The target is a bacterial DinB superfamily protein, or possibly one domain of it.

Target sequence: MLKESLKTIFSRDLKKLQTEIEQYQNERNIWLTDHNISNSAGNLCLHLVGNLNTYIGKELGKTEYIRDRPLEFSLKDVPRAELVHKIEATIQMVNDTLNDLTEDDLNRDYPAVKVVEGGSSTGFMLIHLAAHLGYHLGQINYHRRLLDL

Starting binder sequence: MKKPFSEIDFKRIAALGFRPYPAEDAPGFLERAKREGLVRVSQEFEDGVVYVVDERGKAYLALESPEKVTIYVKADMDWDDILEVGLILKEANQ

Co-folded model of the target and the binder:
């Protein structure tokens, strides 16, 4: 029940992330910053890819992903096709990883980071990651609507 | 086996935006944070315990030893920051 809900939410929101990146009329606008907007949509997209490939892919799915978090925020002008490819690969990784988890796995402690208040289960961490995806997706949507002129 | 605080990669902590926080009553701050359920991460080290505290949009890293409490702060917290600090602490203790 929780596992299937998480699969649905991650798939839905990652596909929406892909659509948001594809909807930029001018590809260069993906990388704009302005006034109090210190992180471009491109950087937030790379950040989400790195976050999910680390905390779902590497830690739960045992992939060999190596995160370069500083690079997520310093890169500029990564081609849109490359961003879309990274999102598609992330969708596949999340689906594969969650398919291999049982409901009992969700009740066990998350292996990489011990959170002592609010919950330490893998299920709690996945809910946290889904909320984090939604948070930045909202930032990307508003970035596009305000800056893709 | 637990490691000393000196194994913590403070360069990565600083790169996340954490800076020294000169609290007037650092032990009191940490005790209140524990009492109010604001601790998000804790990790035991040879020298004491390291805590990550979430309060009012700021992240605090508190190193508690028998002699003192040292605090660092990041003013504009991203939830990924808490997770990254957690990994940095786990790696230091390996």
């Amino acid at each position: 029940m929780l596992k299937e809900s998480l699969k649905t939410i991650f798939s839905r929101d990652l596909k929406k992330l892909q659509t948001e990146i594809e909807q930029y009329q001018n590809e260069r606008n993906i990388w704009l910053t302005d006034h109090n907007i210190s992180n471009s949509a491109g950087n937030l997209c790379l950040h989400l890819v790195g976050n999910l490939n680390t905390y779902i892919g590497k830690e739960l799915g045992k992939t060999e992903y190596i995160r370069d978090r500083p690079l997520e925020f310093s890169l500029k002008d990564v081609p849109r096709a490359e961003l879309v490819h990274k999102i598609e690969a992330t969708i596949q990784m999340v689906n594969d990883t969650l398919n291999d988890l049982t409901e009992d796995d969700l009740n066990r402690d998350y292996p990489a980071v011990k959170v002592v208040e609010g919950g330490s289960s893998t299920g709690f961490m996945l809910i946290h990651l889904a909320a984090h995806l939604g948070y930045h997706l909202g930032q990307i949507n508003y970035h596009r609507r305000l800056l893709d002129l | 086996m637990k490691k000393p605080f000196s194994e913590i990669d403070f360069k990565r902590i600083a790169a996340l935006g954490f800076r020294p926080y000169p609290a007037e009553d650092a032990p009191g701050f940490l005790e209140r944070a524990k009492r109010e359920g604001l601790v998000r991460v804790s990790q035991e080290f040879e020298d004491g315990v390291v805590y990550v505290v979430d309060e009012r949009g700021k992240a605090y890293l508190a190193l508690e030893s028998p002699e003192k409490v040292t605090i660092y702060v990041k003013a504009d917290m991203d939830w990924d920051d808490i997770l990254e600090v957690g990994l940095i602490l786990k790696e230091a203790n390996q």

All structures and binding effects described here are computed, not measured.

The first candidate applies R40L+D81R+K90R to the starting binder, the initial reference. Binder Arg40, in strand 1, shares a backbone hydrogen bond with target Val116. In binder helix 3, Asp81 forms a salt bridge with target Arg69, while Lys90 contacts target Pro111 and Ala112. The prediction is that binding goes down. No reliable pose emerges; charge repulsion between position 81 and target Arg69 is one possible cause.

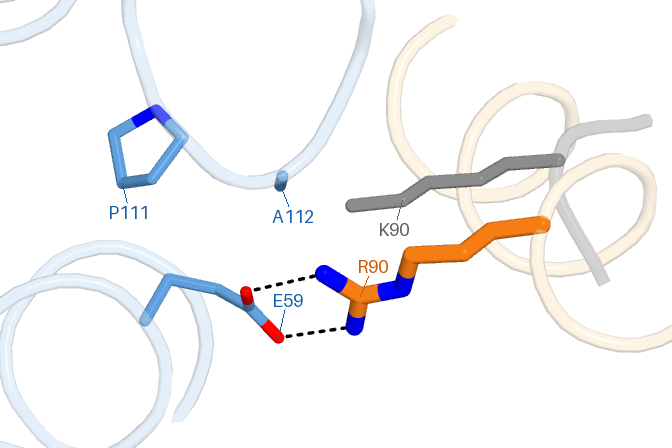
K90R near target Glu59, Pro111 and Ala112, with the old side chain gray, the new one orange and target residues blue. The close-ups each come from a single predicted structure, whose polar contacts are dashed; the text counts only contacts that most of the models share.

R40K+L83M changes the same strand position along with binder Leu83, which rests against target Tyr55 and Met125 from helix 3. This variant is predicted to bind worse. Both mutations are conservative, yet the binder cannot be placed with confidence, so the contacts offer no explanation.

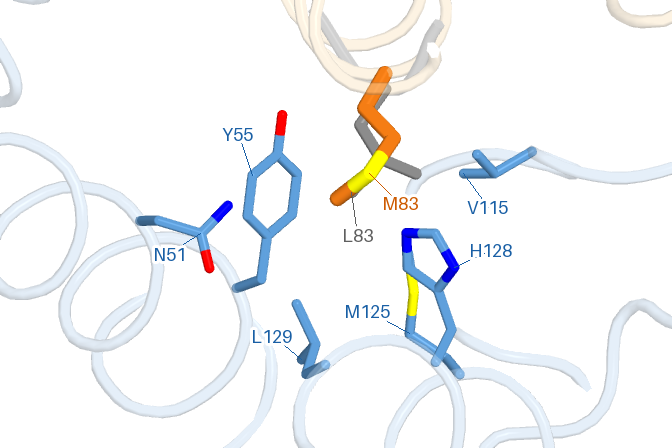
L83M among target Tyr55, Val115, Met125 and His128.

R40W+M77Y replaces the binder arginine paired with target Val116 and a loop methionine with no lasting target contact. The binder's predicted hold tightens, and this becomes the reference. Binder Trp40 keeps the backbone hydrogen bond and also packs against target Val116, while binder Tyr77 stays off the target. Binder Trp79 gains contact with target Ala131, and binder Lys90 stops packing against target Ala112. A broad ring covering a nonpolar loop residue plausibly helps, though neither mutation is tested alone.

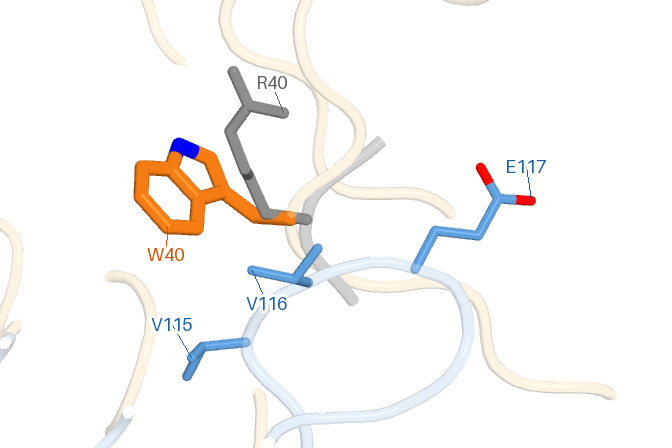
R40W beside target Val115, Val116 and Glu117.

L16M+S42A+E84N alters two binder residues that lean on target Arg69, Leu16 in helix 1 and Glu84 in helix 3, plus Ser42 in strand 1, which grazes target Glu117. Owing to these mutations, the modelled complex weakens. Binder Asn84 stays against target Arg69 and makes a backbone hydrogen bond with target Tyr55, but binder Met16 and Ala42 only brush the target. Binder Trp79 and Leu83 also lose some packing, suggesting that helix 3 sits less snugly.

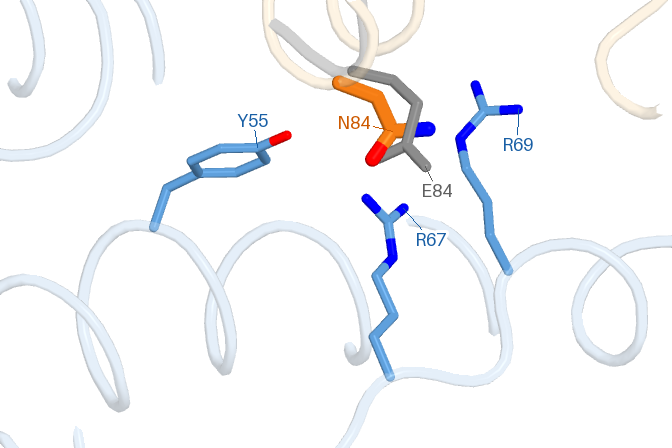
E84N with target Tyr55, Arg67 and Arg69.

P4S+W40F+V41H+V49T changes binder Trp40, on target Val116, and its neighbour Val41, which skims target Lys114. Binder Pro4, in a loop, and Val49, in strand 2, have no stable target contacts. The candidate is predicted to underperform the reference. Binder Phe40 makes its backbone bond to target Glu117 instead and no longer covers Val116. Binder Leu83 gains target Val113, but binder Trp79 loses target Ala131 and His132, so a shifted strand pairing may disturb the fit.

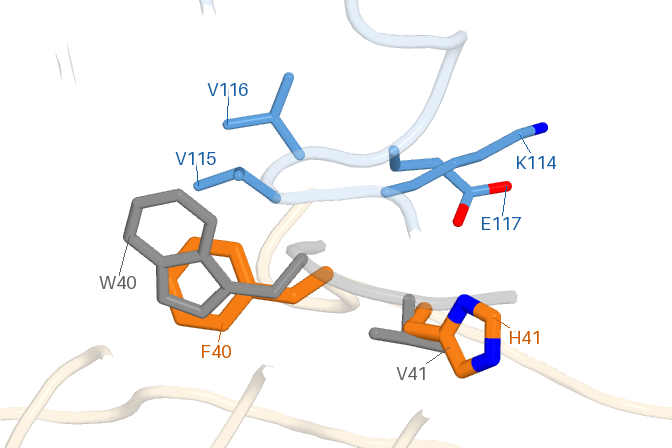
W40F+V41H along target Lys114, Val115, Val116 and Glu117.

W79F shrinks the ring in binder helix 3 that lies against target His128, Ala131 and His132. The computed call is that binding goes up, and the mutation is carried forward. Binder Phe79 keeps both histidine contacts and reaches target Met125 and Leu129. Binder Glu84 gains a salt bridge to target Arg67, while binder Leu83 loses target Val115. The gain belongs to this single mutation, probably because the smaller ring fits better against the nonpolar side chains of the target helix.

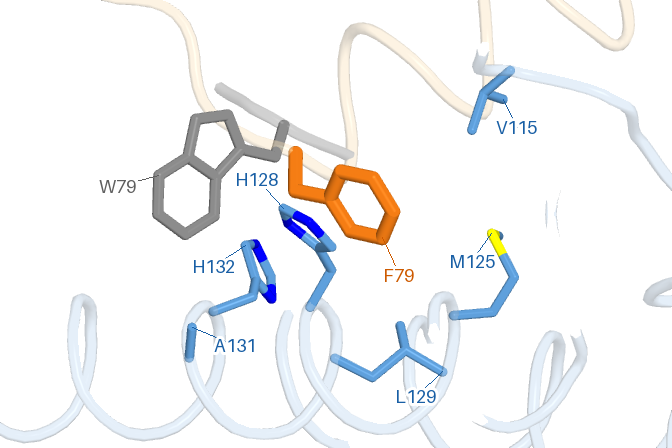
W79F against target Met125, His128, Leu129 and His132.

S42E+E55Y+F79W+E84Q reverses that change and neutralizes binder Glu84, which contacts target Tyr55, Arg67 and Arg69. Binder Ser42 and Glu55, in strands 1 and 2, have no steady partners on the target. The variant is expected to bind worse. Binder Trp79 gives up target Met125 and Leu129, and binder Gln84 loses the salt bridge. Given the previous result, the returning tryptophan is a likely contributor.

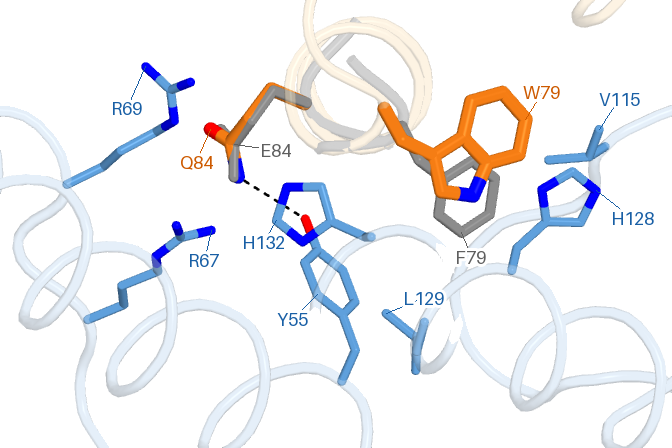
F79W+E84Q with target Tyr55, Arg67, Arg69, His128 and His132.

W40E+F79Y+L83V changes three binder packing residues: Trp40, by target Val116 and His128; Phe79, on the target helix; and Leu83, on target Tyr55 and Met125. The predicted hold loosens sharply, with no dependable pose. Replacing a ring with a charge, burying a hydroxyl and shortening a side chain could each spoil the packing.

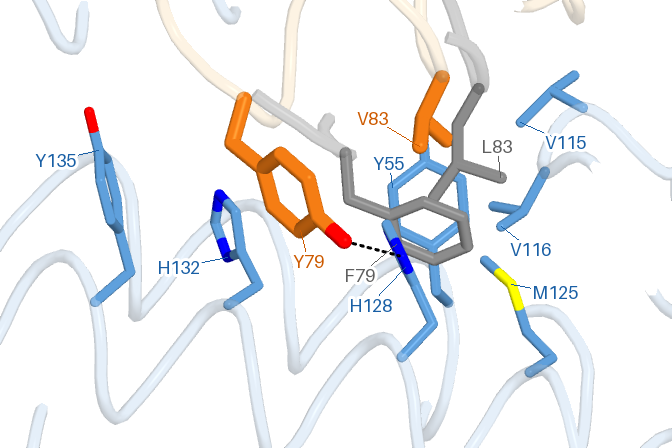
L83V+F79Y near target Tyr55, Met125, His128 and His132.

I82T puts a small polar residue in binder helix 3, where isoleucine only grazes target Val115. With this one mutation, the modelled complex weakens greatly and has no well-defined arrangement. So light a contact hardly explains the loss. Threonine may destabilize the helix or its packing within the binder.

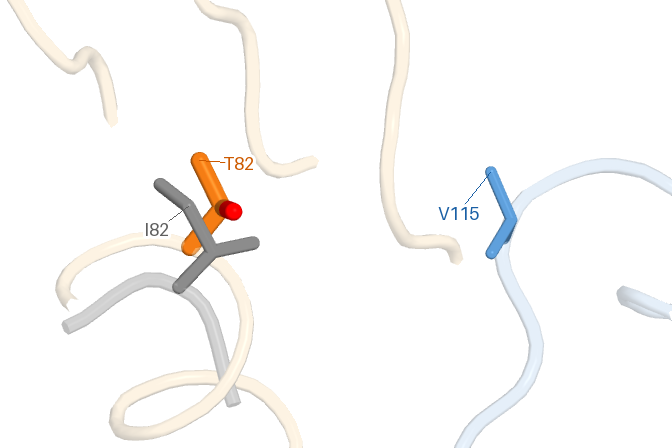
I82T beside target Val115.

L38V+D81L+G86A changes binder Leu38, off the interface in strand 1; Asp81, salt-bridged to target Arg69; and Gly86, in helix 3 at the edge of target Val113. This binder is predicted to outperform the reference and replaces it. Binder Ala86 now packs against target Val113, and binder Asp80 against target Asn51. Binder Leu81 only brushes target Arg69, and the salt bridges from positions 81 and 84 both disappear. Alanine may fill a small gap and steady the helix, but its share of the gain is not isolated.

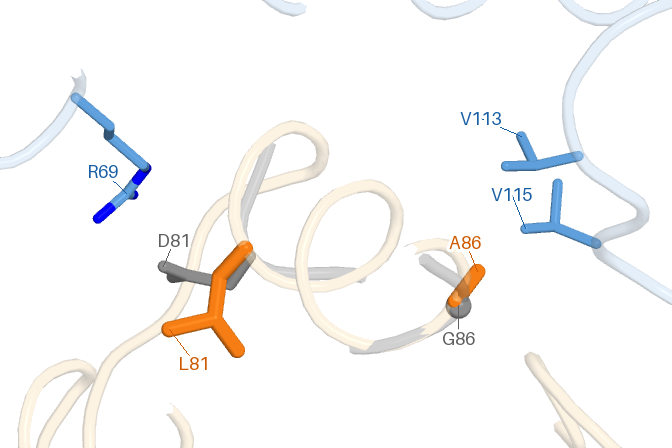
G86A+D81L with target Arg69, Val113 and Val115.

E84V+L87F replaces two residues of binder helix 3: Glu84, against target Arg69, and Leu87, against target Tyr55 and Val113. The prediction puts binding far down. Binder Phe87 adds contacts with target Glu59 and Ala112, but binder Val84 scarcely reaches the target, and binder Phe79 and Asp80 lose some packing. Extra bulk at one end of the helix may lever the other end out of place.

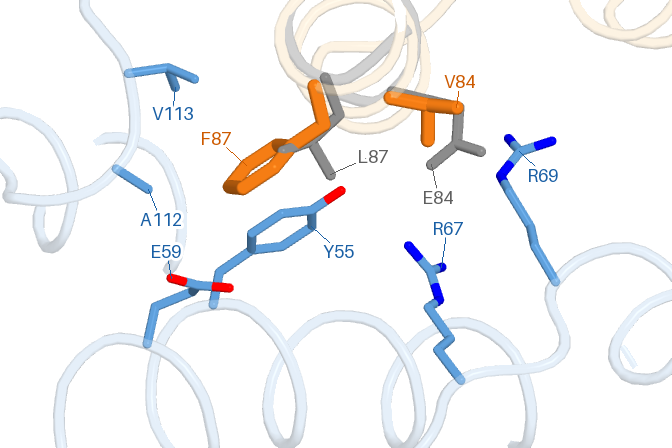
L87F+E84V near target Tyr55, Glu59, Arg69 and Val113.

A33G removes a methyl group in binder helix 2, at a site with no persistent target contact. The variant is predicted to bind far worse, and its placement is uncertain. Interface contacts do not explain this; glycine's flexibility may undermine the binder's fold.

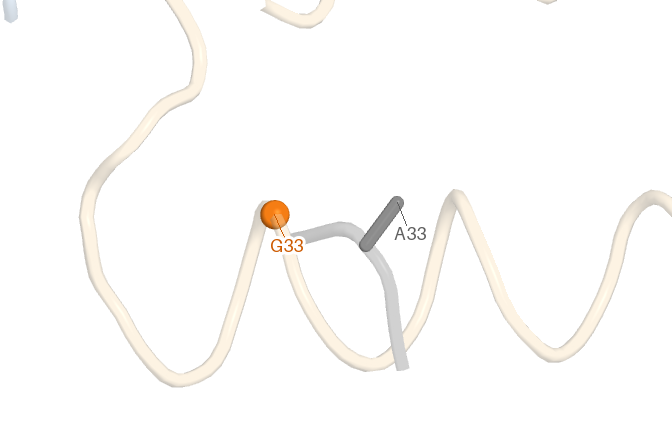
A33G laid onto the earlier design's pose, with no target residue close enough to draw.

L16K puts a lysine in binder helix 1, where leucine lies against target Arg69. The modelled hold becomes much looser, and no trustworthy pose results. The likely cost is trading nonpolar packing for a positive charge beside an arginine.

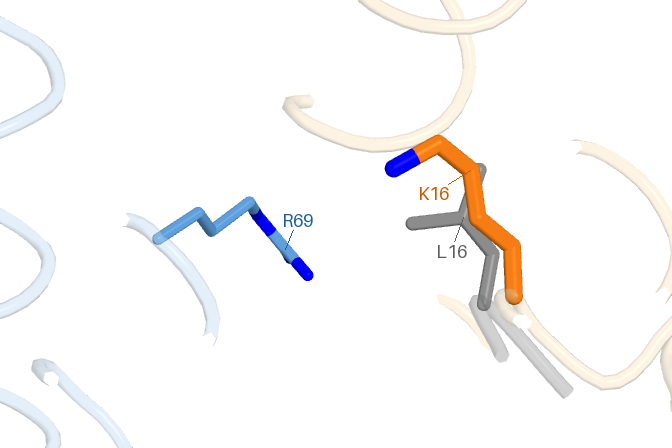
L16K next to target Arg69.

V39A+F79Y+E84D+A86L changes binder Val39, which skims target Val116 and Glu117 from strand 1. It also changes binder Phe79, Glu84 and Ala86, which meet the target at the patch around Leu129, at Arg69 and at Val113, respectively. Owing to this set, the complex is predicted to weaken greatly. Without a reliable pose the cause is unclear, but binder Tyr79 again accompanies a large loss, and leucine may be too big for position 86.

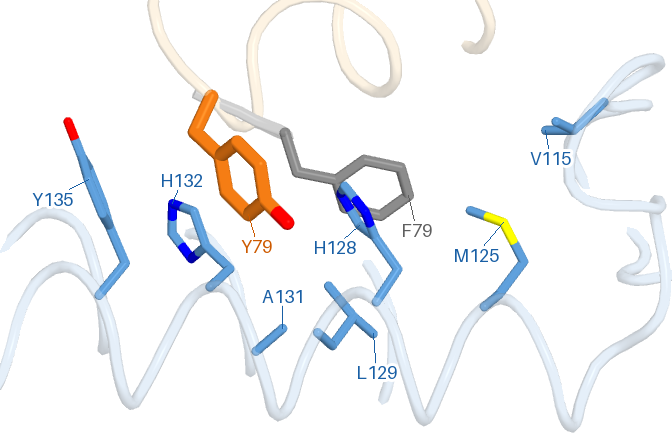
F79Y among target Val115, Met125, His128, Leu129 and His132.

V39R+W40Y+L83Y+K90T alters binder Val39 and Trp40, beside target Val116; binder Leu83, against target Tyr55, Val115 and Met125; and binder Lys90, hydrogen-bonded to the backbone of target Ala112. In the prediction, this binder falls far short of the reference. It has no settled pose. Tyrosine may crowd position 83, though any of the mutations could contribute.

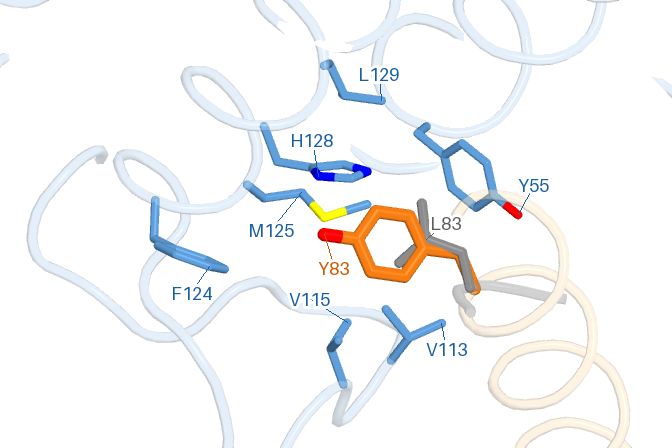
L83Y amid target Tyr55, Val115, Phe124 and Met125.

D80G+L83M+A86V lies wholly in binder helix 3. Binder Asp80 touches target His47 and His132, hydrogen-bonds to target Asn51, and forms salt bridges with target Arg67 and Arg69. Binder Leu83 and Ala86 cover the nonpolar surface around target Met125 and Val113. The computed call is a steep drop in binding, with no credible pose. Removing the aspartate's polar network is a likely cause, although the other mutations may also disrupt packing.

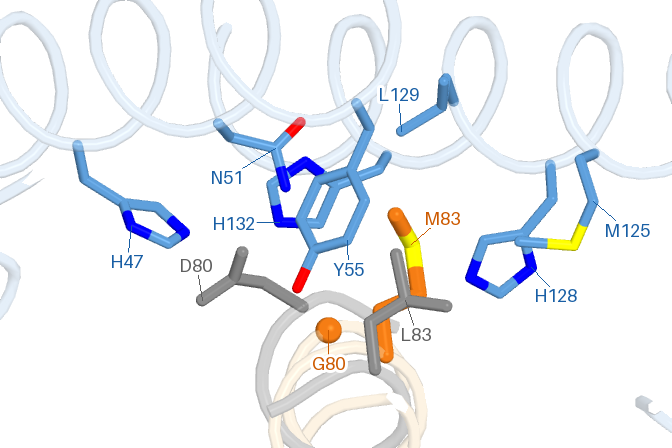
L83M+D80G with target His47, Asn51, Tyr55, Met125 and His132.

E55Y+V73R+E84Q+L87Q changes binder Glu55 and Val73, off the interface in strands 2 and 4; Glu84, on target Arg69; and Leu87, on target Tyr55 and Val113. The variant is predicted to bind better and becomes the reference. Binder Gln84 stays against target Arg69 and hydrogen-bonds to target Tyr55, while binder Gln87 only grazes target Val113. Both strand positions remain off the target, and binder Trp40, Asp80 and Ala86 lose some packing. The amide's hydrogen bond may help, but the contacts do not fully explain the gain. E55Y+E84Q also appears in an earlier, weaker candidate, which adds to the suspicion that F79W is responsible there.

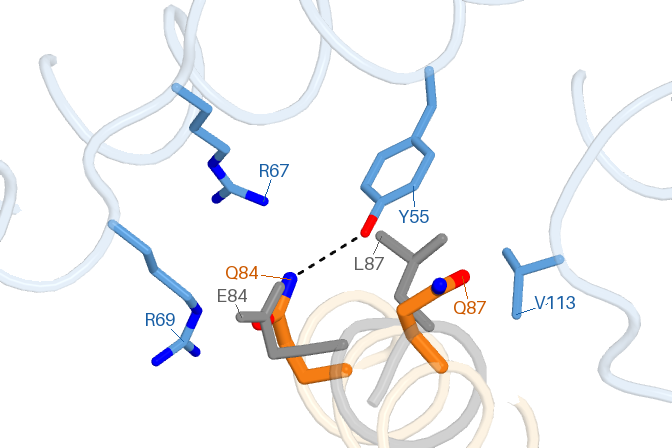
E84Q+L87Q with target Tyr55, Arg67, Arg69 and Val113.

This candidate is the best overall, with a confidently modelled interface and far better predicted binding than the start. It carries L38V+R40W+E55Y+V73R+M77Y+W79F+D81L+E84Q+G86A+L87Q.

Final binder sequence: MKKPFSEIDFKRIAALGFRPYPAEDAPGFLERAKREGVVWVSQEFEDGVVYVVDYRGKAYLALESPEKVTIYRKADYDFDLILQVAQILKEANQ

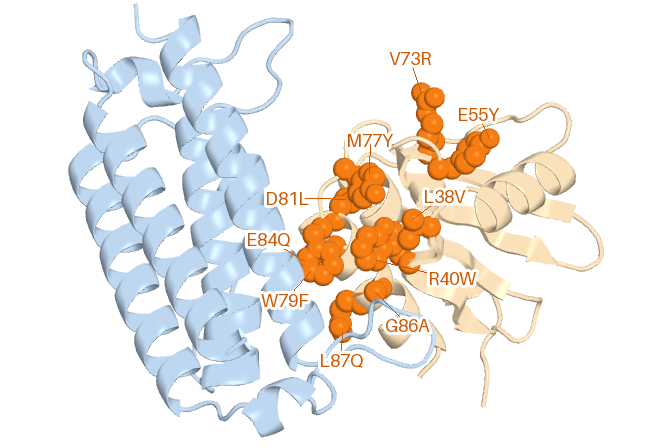
The final complex, with the target pale blue, the binder pale orange and side chains that differ from the start as orange spheres.

The predictions favor an interface built on binder helix 3 and the loop before it. Its nonpolar centre is binder Phe79, against target Val115, Met125, His128, Leu129 and His132, supported by binder Ile82 on target Val115 and binder Leu83 on target Tyr55, Val115 and Met125. Phenylalanine over tryptophan at 79 and isoleucine over threonine at 82 are both backed by single mutations.

Polar side chains border this centre. Binder Asp78, never varied, hydrogen-bonds to target His47, His132 and His136. Binder Asp80 engages target Asn51, Arg67 and Arg69, and binder Gln84 reaches target Tyr55. Negative charge appears dispensable at 81 and 84. On the weaker evidence of combined mutations, the predictions also favor tryptophan at 40, which ends up against target His128, and a small alanine at 86.

They disfavor positive charge near target Arg69, most clearly at binder position 16, and glycine at 33, even though that site lies away from the interface. Tyrosine at 79, replacements for binder Leu83, loss of binder Asp80 and residues larger than alanine at 86 occur only in weaker candidates. None is tested alone, but the predictions favor avoiding them.